A binder for the helix-turn-helix domain protein from Pelosinus faces a mixed chemical problem. The site, built largely from helices, sets leucine, isoleucine and valine side chains among polar and charged groups. A partner must cover the former without depriving the latter of hydrogen bonds. All structures and binding effects described here are computed, and none is measured.

Target sequence: MSSNKLGNYIKNIRGNMSLRDFAKLCGISHTHIDSIEKGVDPRTNKTVRPTVETLNKISLGAGISIKKLVDLSMDITSDEIPLIQSKEAKCKDLIEFLKQPEVLLDGKLLTEEDKAKIKASLKIIFHDVKQEKKREKS

Starting binder, a 66-residue minibinder with two helices: SRRRIRRLVRELAGAIEYRIRHMPRVLREMEREGASEAEIERTARWYLDNIAYLIQLRIRLLRALQ

Co-folded model of the target and the binder:
Amino acid sequence: MSSNKLGNYIKNIRGNMSLRDFAKLCGISHTHIDSIEKGVDPRTNKTVRPTVETLNKISLGAGISIKKLVDLSMDITSDEIPLIQSKEAKCKDLIEFLKQPEVLLDGKLLTEEDKAKIKASLKIIFHDVKQEKKREKS
Amino acid sequence: SRRRIRRLVRELAGAIEYRIRHMPRVLREMEREGASEAEIERTARWYLDNIAYLIQLRIRLLRALQ
């Protein structure tokens, strides 16, 4: 039937770390991590399907690509959601991606103002890093 | 189902916004702690790759709703 690919992967990543320490690292309760690793809530025997928010927290806390976690999670629901090809454009092209006229967020087309805000944030990040480490040629 | 896709679309927007907001904080903290320029660039690239994936996934799900 179903294999708990996501839970097995997370358990492997946790390795020798305790549930409590791993939960603290990710900002999720250790009971929730345990349920995800087992694939079921042990009290109700209902399947545990982590939200994108939970996957995002695990990704950020453990330093795992969100794509990897989503791919493993979506395998459980793949017949309802189109699979994302692993060969999709990389994030380093984010500014070029945002130049596309049909970028939607929350069901609405991103305005040029929204795009400008995202681009400005990225510029600040990269500019700060360069300025701090090394003077721009001045 | 379409309801499930709509829920995922909403959740992805939250995840995207969170990462965009927190990336500069993480990179500045790395710099303060003495991380190398290469380490900071690798982390920034990791953030940007993940953000692009989430945006692309959200776009594909929105197209599936049409």

Each variant is compared with the parent sequence, the best design up to that point. Residues belong to the binder unless assigned to the target.

## Variant 1: Glu11 and Leu61

Lysine stands in place of Glu11, which packs against target Val52 and hydrogen-bonds to its backbone, and tyrosine in place of Leu61, which touches target Ile81. The predicted verdict is strongly destabilizing for binding. No reliable complex emerges. Lysine cannot accept a hydrogen bond as glutamate does, a plausible cost, though the tyrosine may also contribute.

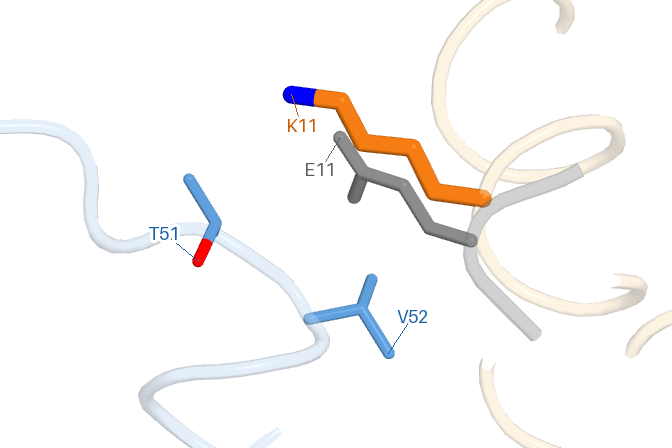
Lysine in place of Glu11 near target Thr51 and Val52, with the old side chain gray, the new one orange and target residues blue. These views use one predicted model apiece and draw its polar contacts as dashes; the description keeps to bonds found in a majority of the models.

## Variant 2: Leu48 and Tyr53

Leu48 lies against target Cys91, Leu94 and Leu122, and Tyr53 against target Ile66, Lys67 and Val70. With glutamine in place of Leu48 and leucine in place of Tyr53, the binder is expected to bind far less tightly. Its position becomes uncertain. A polar amide probably suits the nonpolar patch poorly, and leucine offers less surface than the ring.

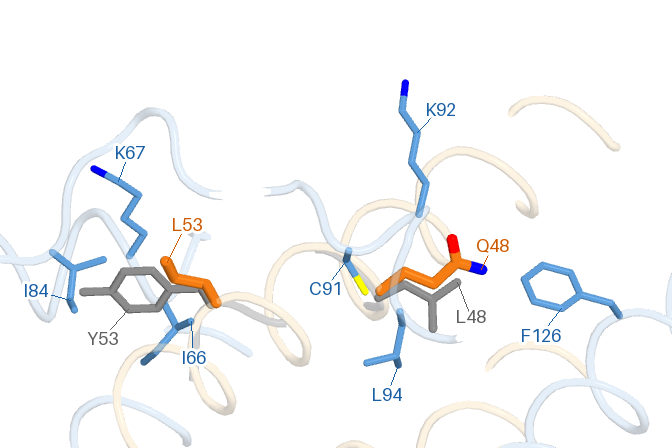
Glutamine 48 and leucine 53, overlaid on the earlier pose, with target Ile66, Lys67, Cys91 and Leu94.

## Variant 3: Ile5, Ser36 and Tyr53

Arginine in place of Ile5 and valine in place of the loop residue Ser36 alter positions without steady target contacts, while glutamine in place of Tyr53 removes the ring from target Ile66, Lys67 and Val70. The set is likely to be highly detrimental to binding. No dependable pose is found. Lost aromatic packing is the simplest explanation, although effects on the binder's fold remain possible.

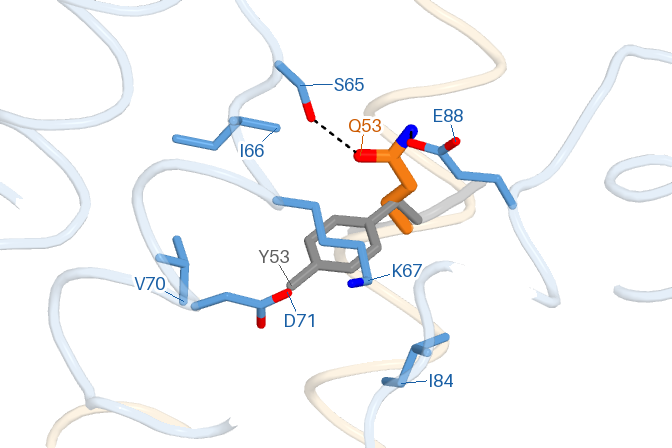
Glutamine in place of Tyr53, with target Ile66, Lys67 and Val70.

## Variant 4: Asn50, Tyr53 and Leu57

Asn50 hydrogen-bonds to the backbone of target Ile66, Tyr53 packs on that same residue, and Leu57 meets target Ile84. Grafting on aspartate in place of Asn50, glutamate in place of Tyr53 and phenylalanine in place of Leu57 greatly loosens the predicted grip. The binder again lacks a settled placement. Burying carboxylates is costly, and aspartate cannot donate a hydrogen bond as asparagine can; either may matter.

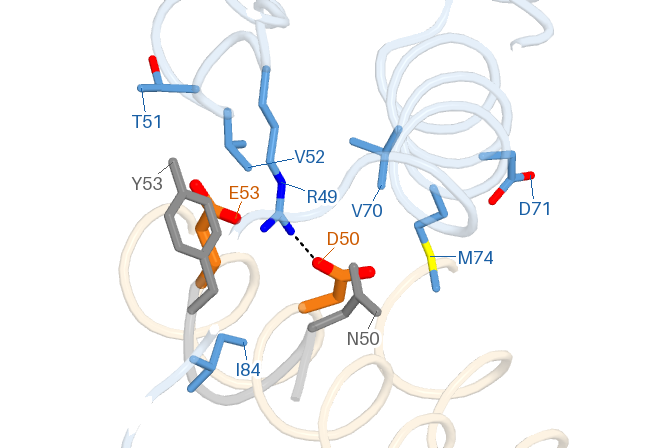
Aspartate 50 and glutamate 53, with target Arg49, Val52, Val70 and Asp71.

## Variant 5: Tyr53 and Leu61

Leucine in place of Tyr53 is now paired with tyrosine in place of Leu61, the residue beside target Ile81. The computed verdict is destabilizing. In a shifted pose, Leu53 keeps target Lys67 but loses target Ile66 and Val70, while Tyr61 meets target Met74. Leu57 picks up target Val70, apparently without making up for the ring.

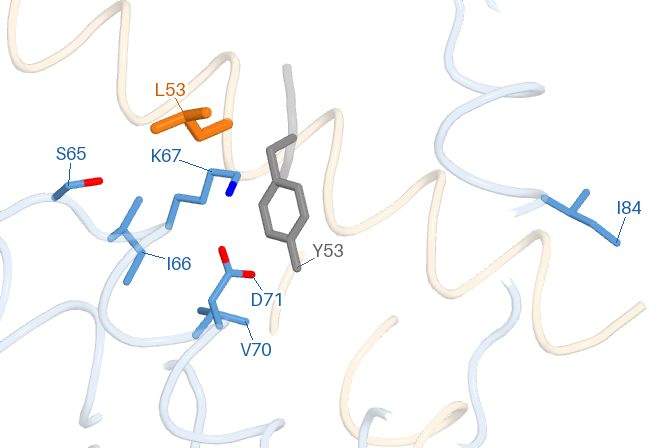
Leucine in place of Tyr53, with target Ile66, Lys67 and Val70.

## Variant 6: Glu11, Leu61 and Ala64

Glu11 engages target Val52, Leu61 touches target Ile81, and Ala64 has no steady partner. With methionine in place of Glu11, isoleucine in place of Leu61 and arginine in place of Ala64, binding is expected to weaken. The binder moves: Met11 rests on target Glu53, Ile61 loses contact, and Arg64 only grazes target Glu80. As with lysine, the missing backbone hydrogen bond at position 11 is a likely cost.

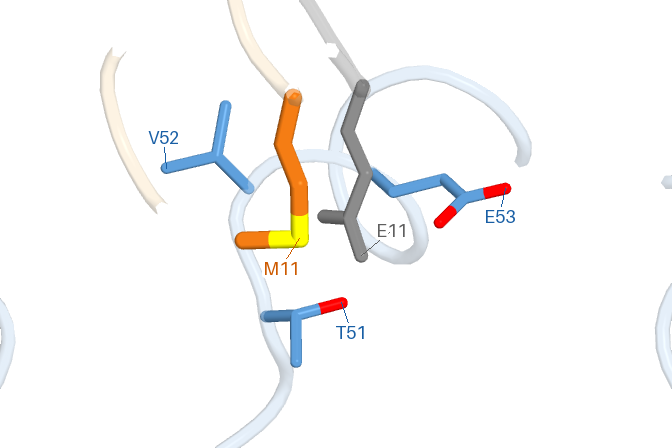
Methionine in place of Glu11, with target Thr51, Val52 and Glu53.

## Variant 7: Arg19

Arg19 hydrogen-bonds to target Asn56 and Ser59 and packs on target Leu60. Tyrosine in place of Arg19 is likely to harm binding severely. Yet tyrosine retains these partners in a shifted pose, so the contacts do not explain the loss. A rigid ring may simply be hard to accommodate here.

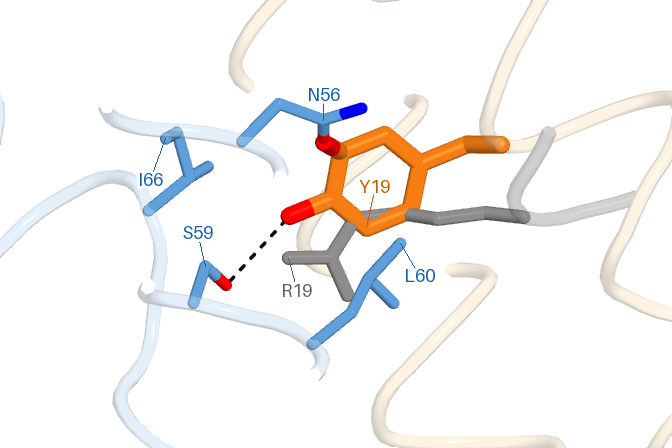
Tyrosine in place of Arg19, with target Asn56, Ser59 and Leu60.

## Variant 8: Arg19 and Leu48

Lysine in place of Arg19 alters the partner of target Asn56 and Ser59, and alanine in place of Leu48 alters that of target Leu94 and Leu122. Grafting on both sharply loosens the modelled grip. No trustworthy arrangement results. Alanine probably leaves the nonpolar patch underfilled, but its effect cannot be separated from that of lysine.

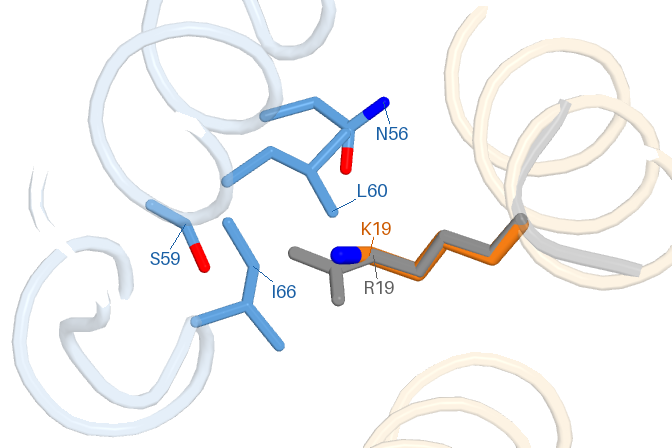
Lysine in place of Arg19, overlaid on the earlier pose, with target Asn56, Ser59 and Leu60.

## Variant 9: Ala15

The substitution is valine in place of Ala15, whose methyl group touches target Asn56. The predicted verdict is stabilizing. Valine reaches target Val52 as well, suggesting that its branch fills space alanine leaves open. The pose adjusts, with Leu12 leaving target Val52 and Met23 leaving target Ile125. This variant becomes the parent sequence.

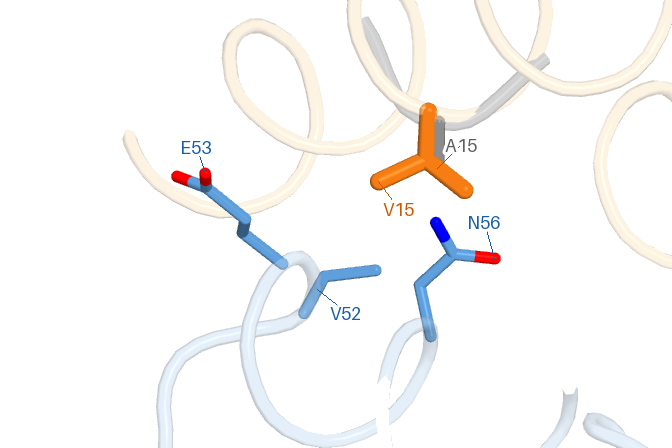
Valine in place of Ala15, the old binder overlaid on the new pose, with target Val52, Glu53 and Asn56.

## Variant 10: Leu8 and Ala64

Leu8 packs on target Met74, whereas Ala64 has no regular contact. With valine in place of Leu8 and glycine in place of Ala64, the binder is expected to bind about as tightly. Valine still reaches the methionine as the pose shifts, so a smaller nonpolar group seems sufficient. The parent sequence is retained.

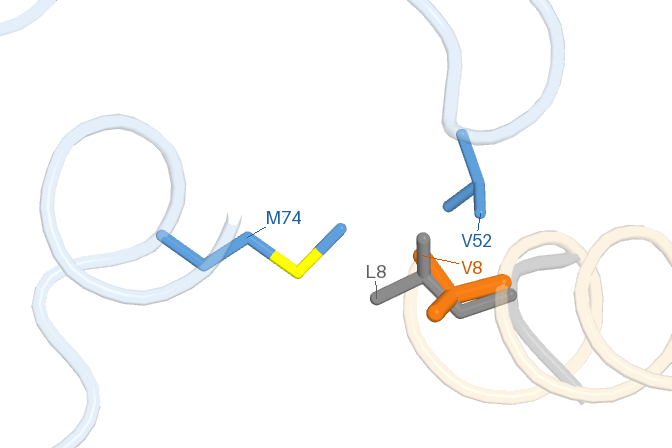
Valine in place of Leu8, the old binder overlaid on the new pose, with target Val52 and Met74.

## Variant 11: Leu8, Leu57 and Arg58

Leu8 touches target Met74, Leu57 now only brushes target Val70, and Arg58 has no steady partner. Methionine in place of Leu8, isoleucine in place of Leu57 and glutamine in place of Arg58 are together likely to be detrimental to binding. After the binder shifts, Met8 keeps its partner, Ile57 grazes target Ile76, and Gln58 skims target Phe97, Val103 and Leu104. These contacts reveal no clear cause.

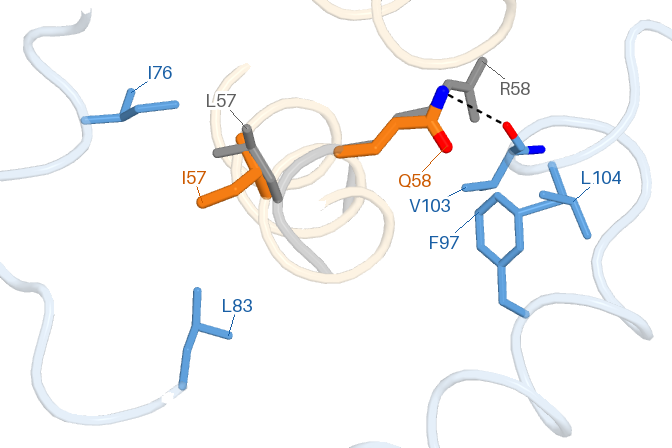
Isoleucine 57 and glutamine 58, the old binder overlaid on the new pose, with target Ile76, Phe97, Val103 and Leu104.

## Variant 12: Val15, Gln56 and Arg60

Val15 packs on target Val52 and Asn56, Gln56 lightly touches target Ala89 and Lys90, and Arg60 lies on target Ile84. Grafting on alanine in place of Val15, tyrosine in place of Gln56 and alanine in place of Arg60 loosens the predicted grip. Tyr56 packs on target Lys90, but Ala15 loses target Val52 and Ala60 retains only glancing contacts. Undoing the valine substitution probably accounts for part of the decline.

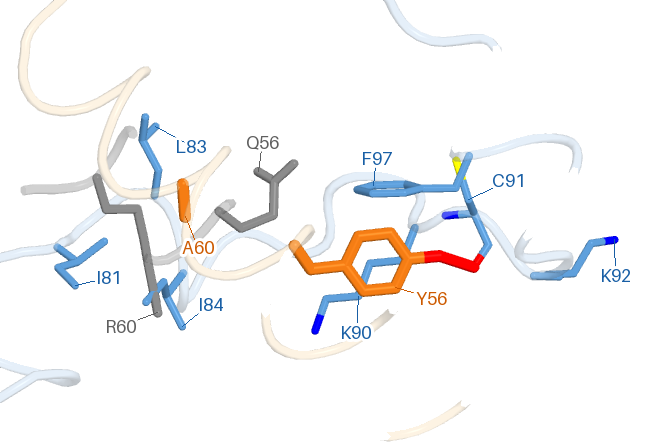
Tyrosine 56 and alanine 60, with target Ile81, Leu83, Ile84 and Lys90.

## Variant 13: Arg21, Glu37 and Leu48

Tyrosine in place of Arg21 and phenylalanine in place of Glu37 alter positions now without steady contacts; isoleucine in place of Leu48 alters one that grazes target Leu94. The computed verdict is destabilizing. In the altered pose, Tyr21 meets target Asp114, Phe37 brushes target Ile124, and Ile48 packs on target Leu94 and Leu122. The added contacts leave the decline unexplained.

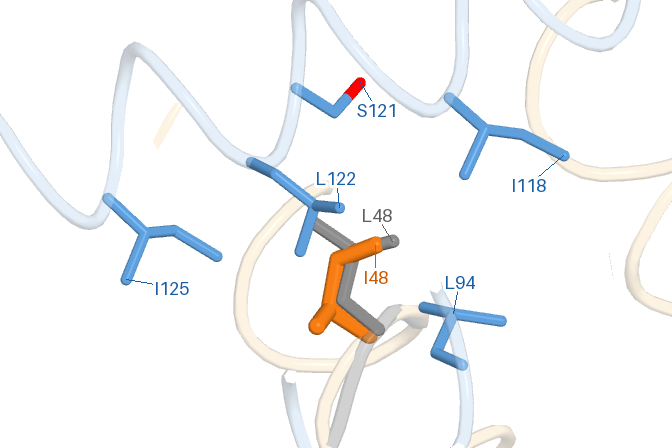
Isoleucine in place of Leu48, the old binder overlaid on the new pose, with target Leu94, Ile118 and Leu122.

## Variant 14: Ala13 and Leu62

Neither Ala13 nor Leu62 steadily touches the target. With arginine in place of Ala13 and glutamate in place of Leu62, the binder is expected to bind more tightly. Neither new residue gains a steady contact, and the shifted pose separates Leu8 from target Met74. The benefit may be indirect, since charged side chains suit exposed helical surfaces. Both substitutions enter the parent sequence.

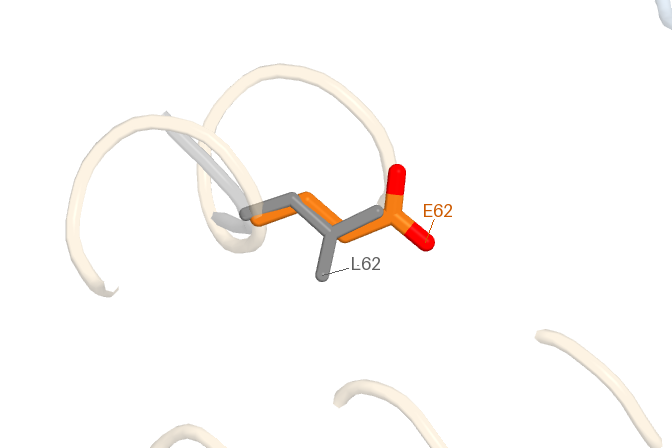
Glutamate in place of Leu62, the old binder overlaid on the new pose, with no target residue near enough to draw.

## Variant 15: Leu48, Ile55 and Gln56

Here Leu48 packs on target Leu94 and Ile118, Ile55 packs on target Leu109 and Leu110, and Gln56 is unengaged. Phenylalanine in place of Leu48, threonine in place of Ile55 and tryptophan in place of Gln56 are jointly likely to impair binding. Phe48 trades target Ile118 for Leu122, Thr55 moves to target Phe97, and Trp56 finds no partner. Reduced nonpolar packing at position 55 is one plausible cost.

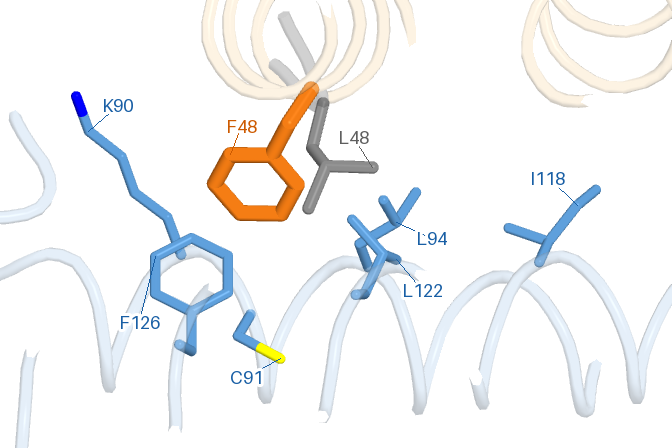
Phenylalanine in place of Leu48, with target Leu94, Ile118 and Leu122.

## Variant 16: Glu41

Glu41 makes no lasting target contact. Grafting on arginine in place of Glu41 leaves the predicted grip essentially unchanged. The pose shifts and arginine forms a salt bridge with target Asp128, but the cost of shedding water may offset the attraction. The parent sequence stays as it is.

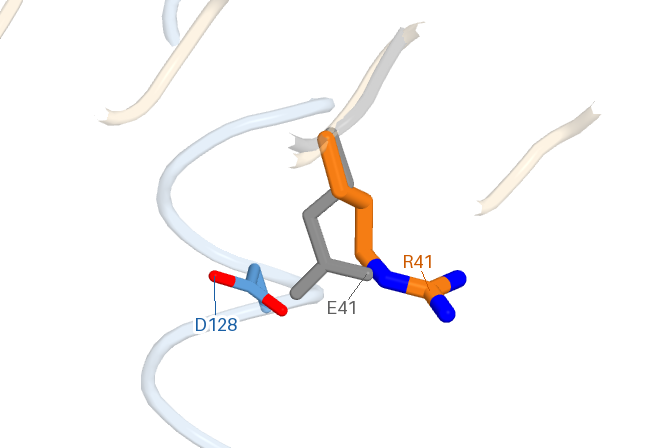
Arginine in place of Glu41, the old binder overlaid on the new pose, with target Asp128.

## Variant 17: Arg19, Glu41 and Trp46

Arginine in place of Glu41 returns, with asparagine in place of Arg19, which contacts target Asn56, Ser59 and Leu60, and phenylalanine in place of Trp46, which covers target Leu60 and Gly63. The predicted verdict is stabilizing. Asn19 hydrogen-bonds only to target Asn56, while Asn50 gains a bond to target Ser59. Phe46 extends its packing to target Ser59 and Ile64, and Arg41 pairs with target Asp128. Since that arginine is neutral alone, the gain probably involves the smaller side chains at 19 and 46, whose shares cannot be separated. All three are carried forward.

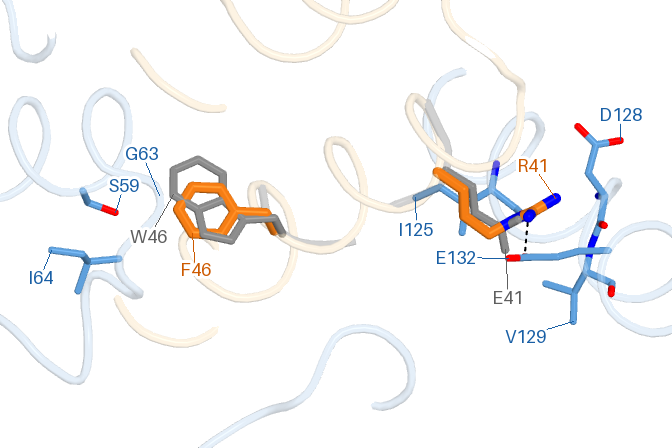
Phenylalanine 46 and arginine 41, the old binder overlaid on the new pose, with target Ser59, Gly63, Ile64 and Asp128.

## Variant 18: Arg21

Arg21 has no steady target partner. With glutamate in place of Arg21, the binder is expected to bind about as tightly. Glutamate also stays unengaged, which may explain the tolerance of reversed charge, although a shift parts Pro24 from target Lys117 and Leu48 from target Ile125. The substitution is not kept.

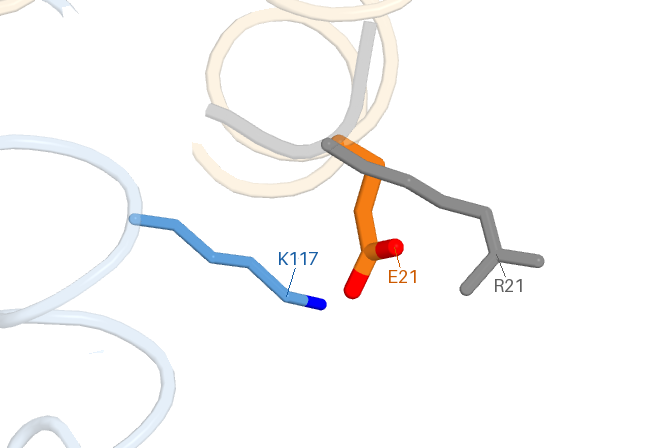
Glutamate in place of Arg21, with target Lys117.

## What the target favors

The best design is variant 17, carrying Arg13, Val15, Asn19, Arg41, Phe46 and Glu62. Its interface is confidently modelled, and its predicted binding is far better than that of the starting design.

Final sequence: SRRRIRRLVRELRGVIEYNIRHMPRVLREMEREGASEAEIRRTARFYLDNIAYLIQLRIRLERALQ

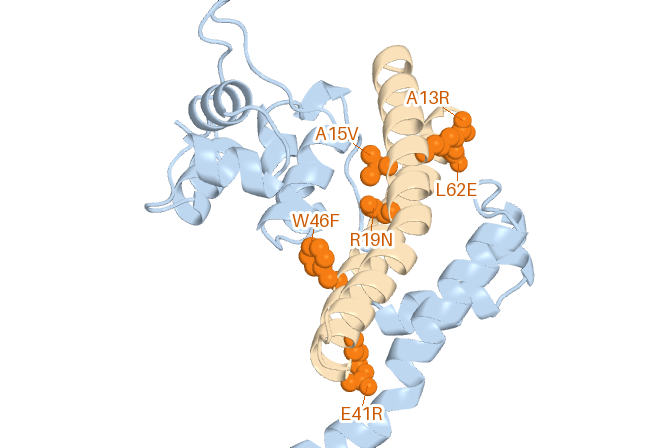
The final complex, with the target pale blue, the binder pale orange and the side chains that differ from the start as orange spheres.

On the first helix, the predictions favor a hydrogen-bond acceptor, Glu11, at the backbone of target Val52, and a small branched hydrophobe, Val15, beside it. Valine is the only gain traced to a single substitution. A compact amide at position 19 suits target Asn56, at least alongside Phe46 and Arg41.

On the second helix, they favor Phe46 over target Ser59, Leu60, Gly63 and Ile64, and Leu48 against target Leu94, Leu122 and Ile125. Asn50 supplies hydrogen bonds to target Ser59 and the Ile66 backbone, Tyr53 spreads its ring across target Ile66, Lys67 and Val70, and Ile55 rests on target Phe97. Charged residues suit the pair 13 and 62, away from the interface.

The predictions argue against tyrosine at 19 and against replacing Glu11, Leu48 or Tyr53, though those three are only ever changed alongside other residues. Extra bulk or a new salt bridge does not by itself ensure better predicted binding.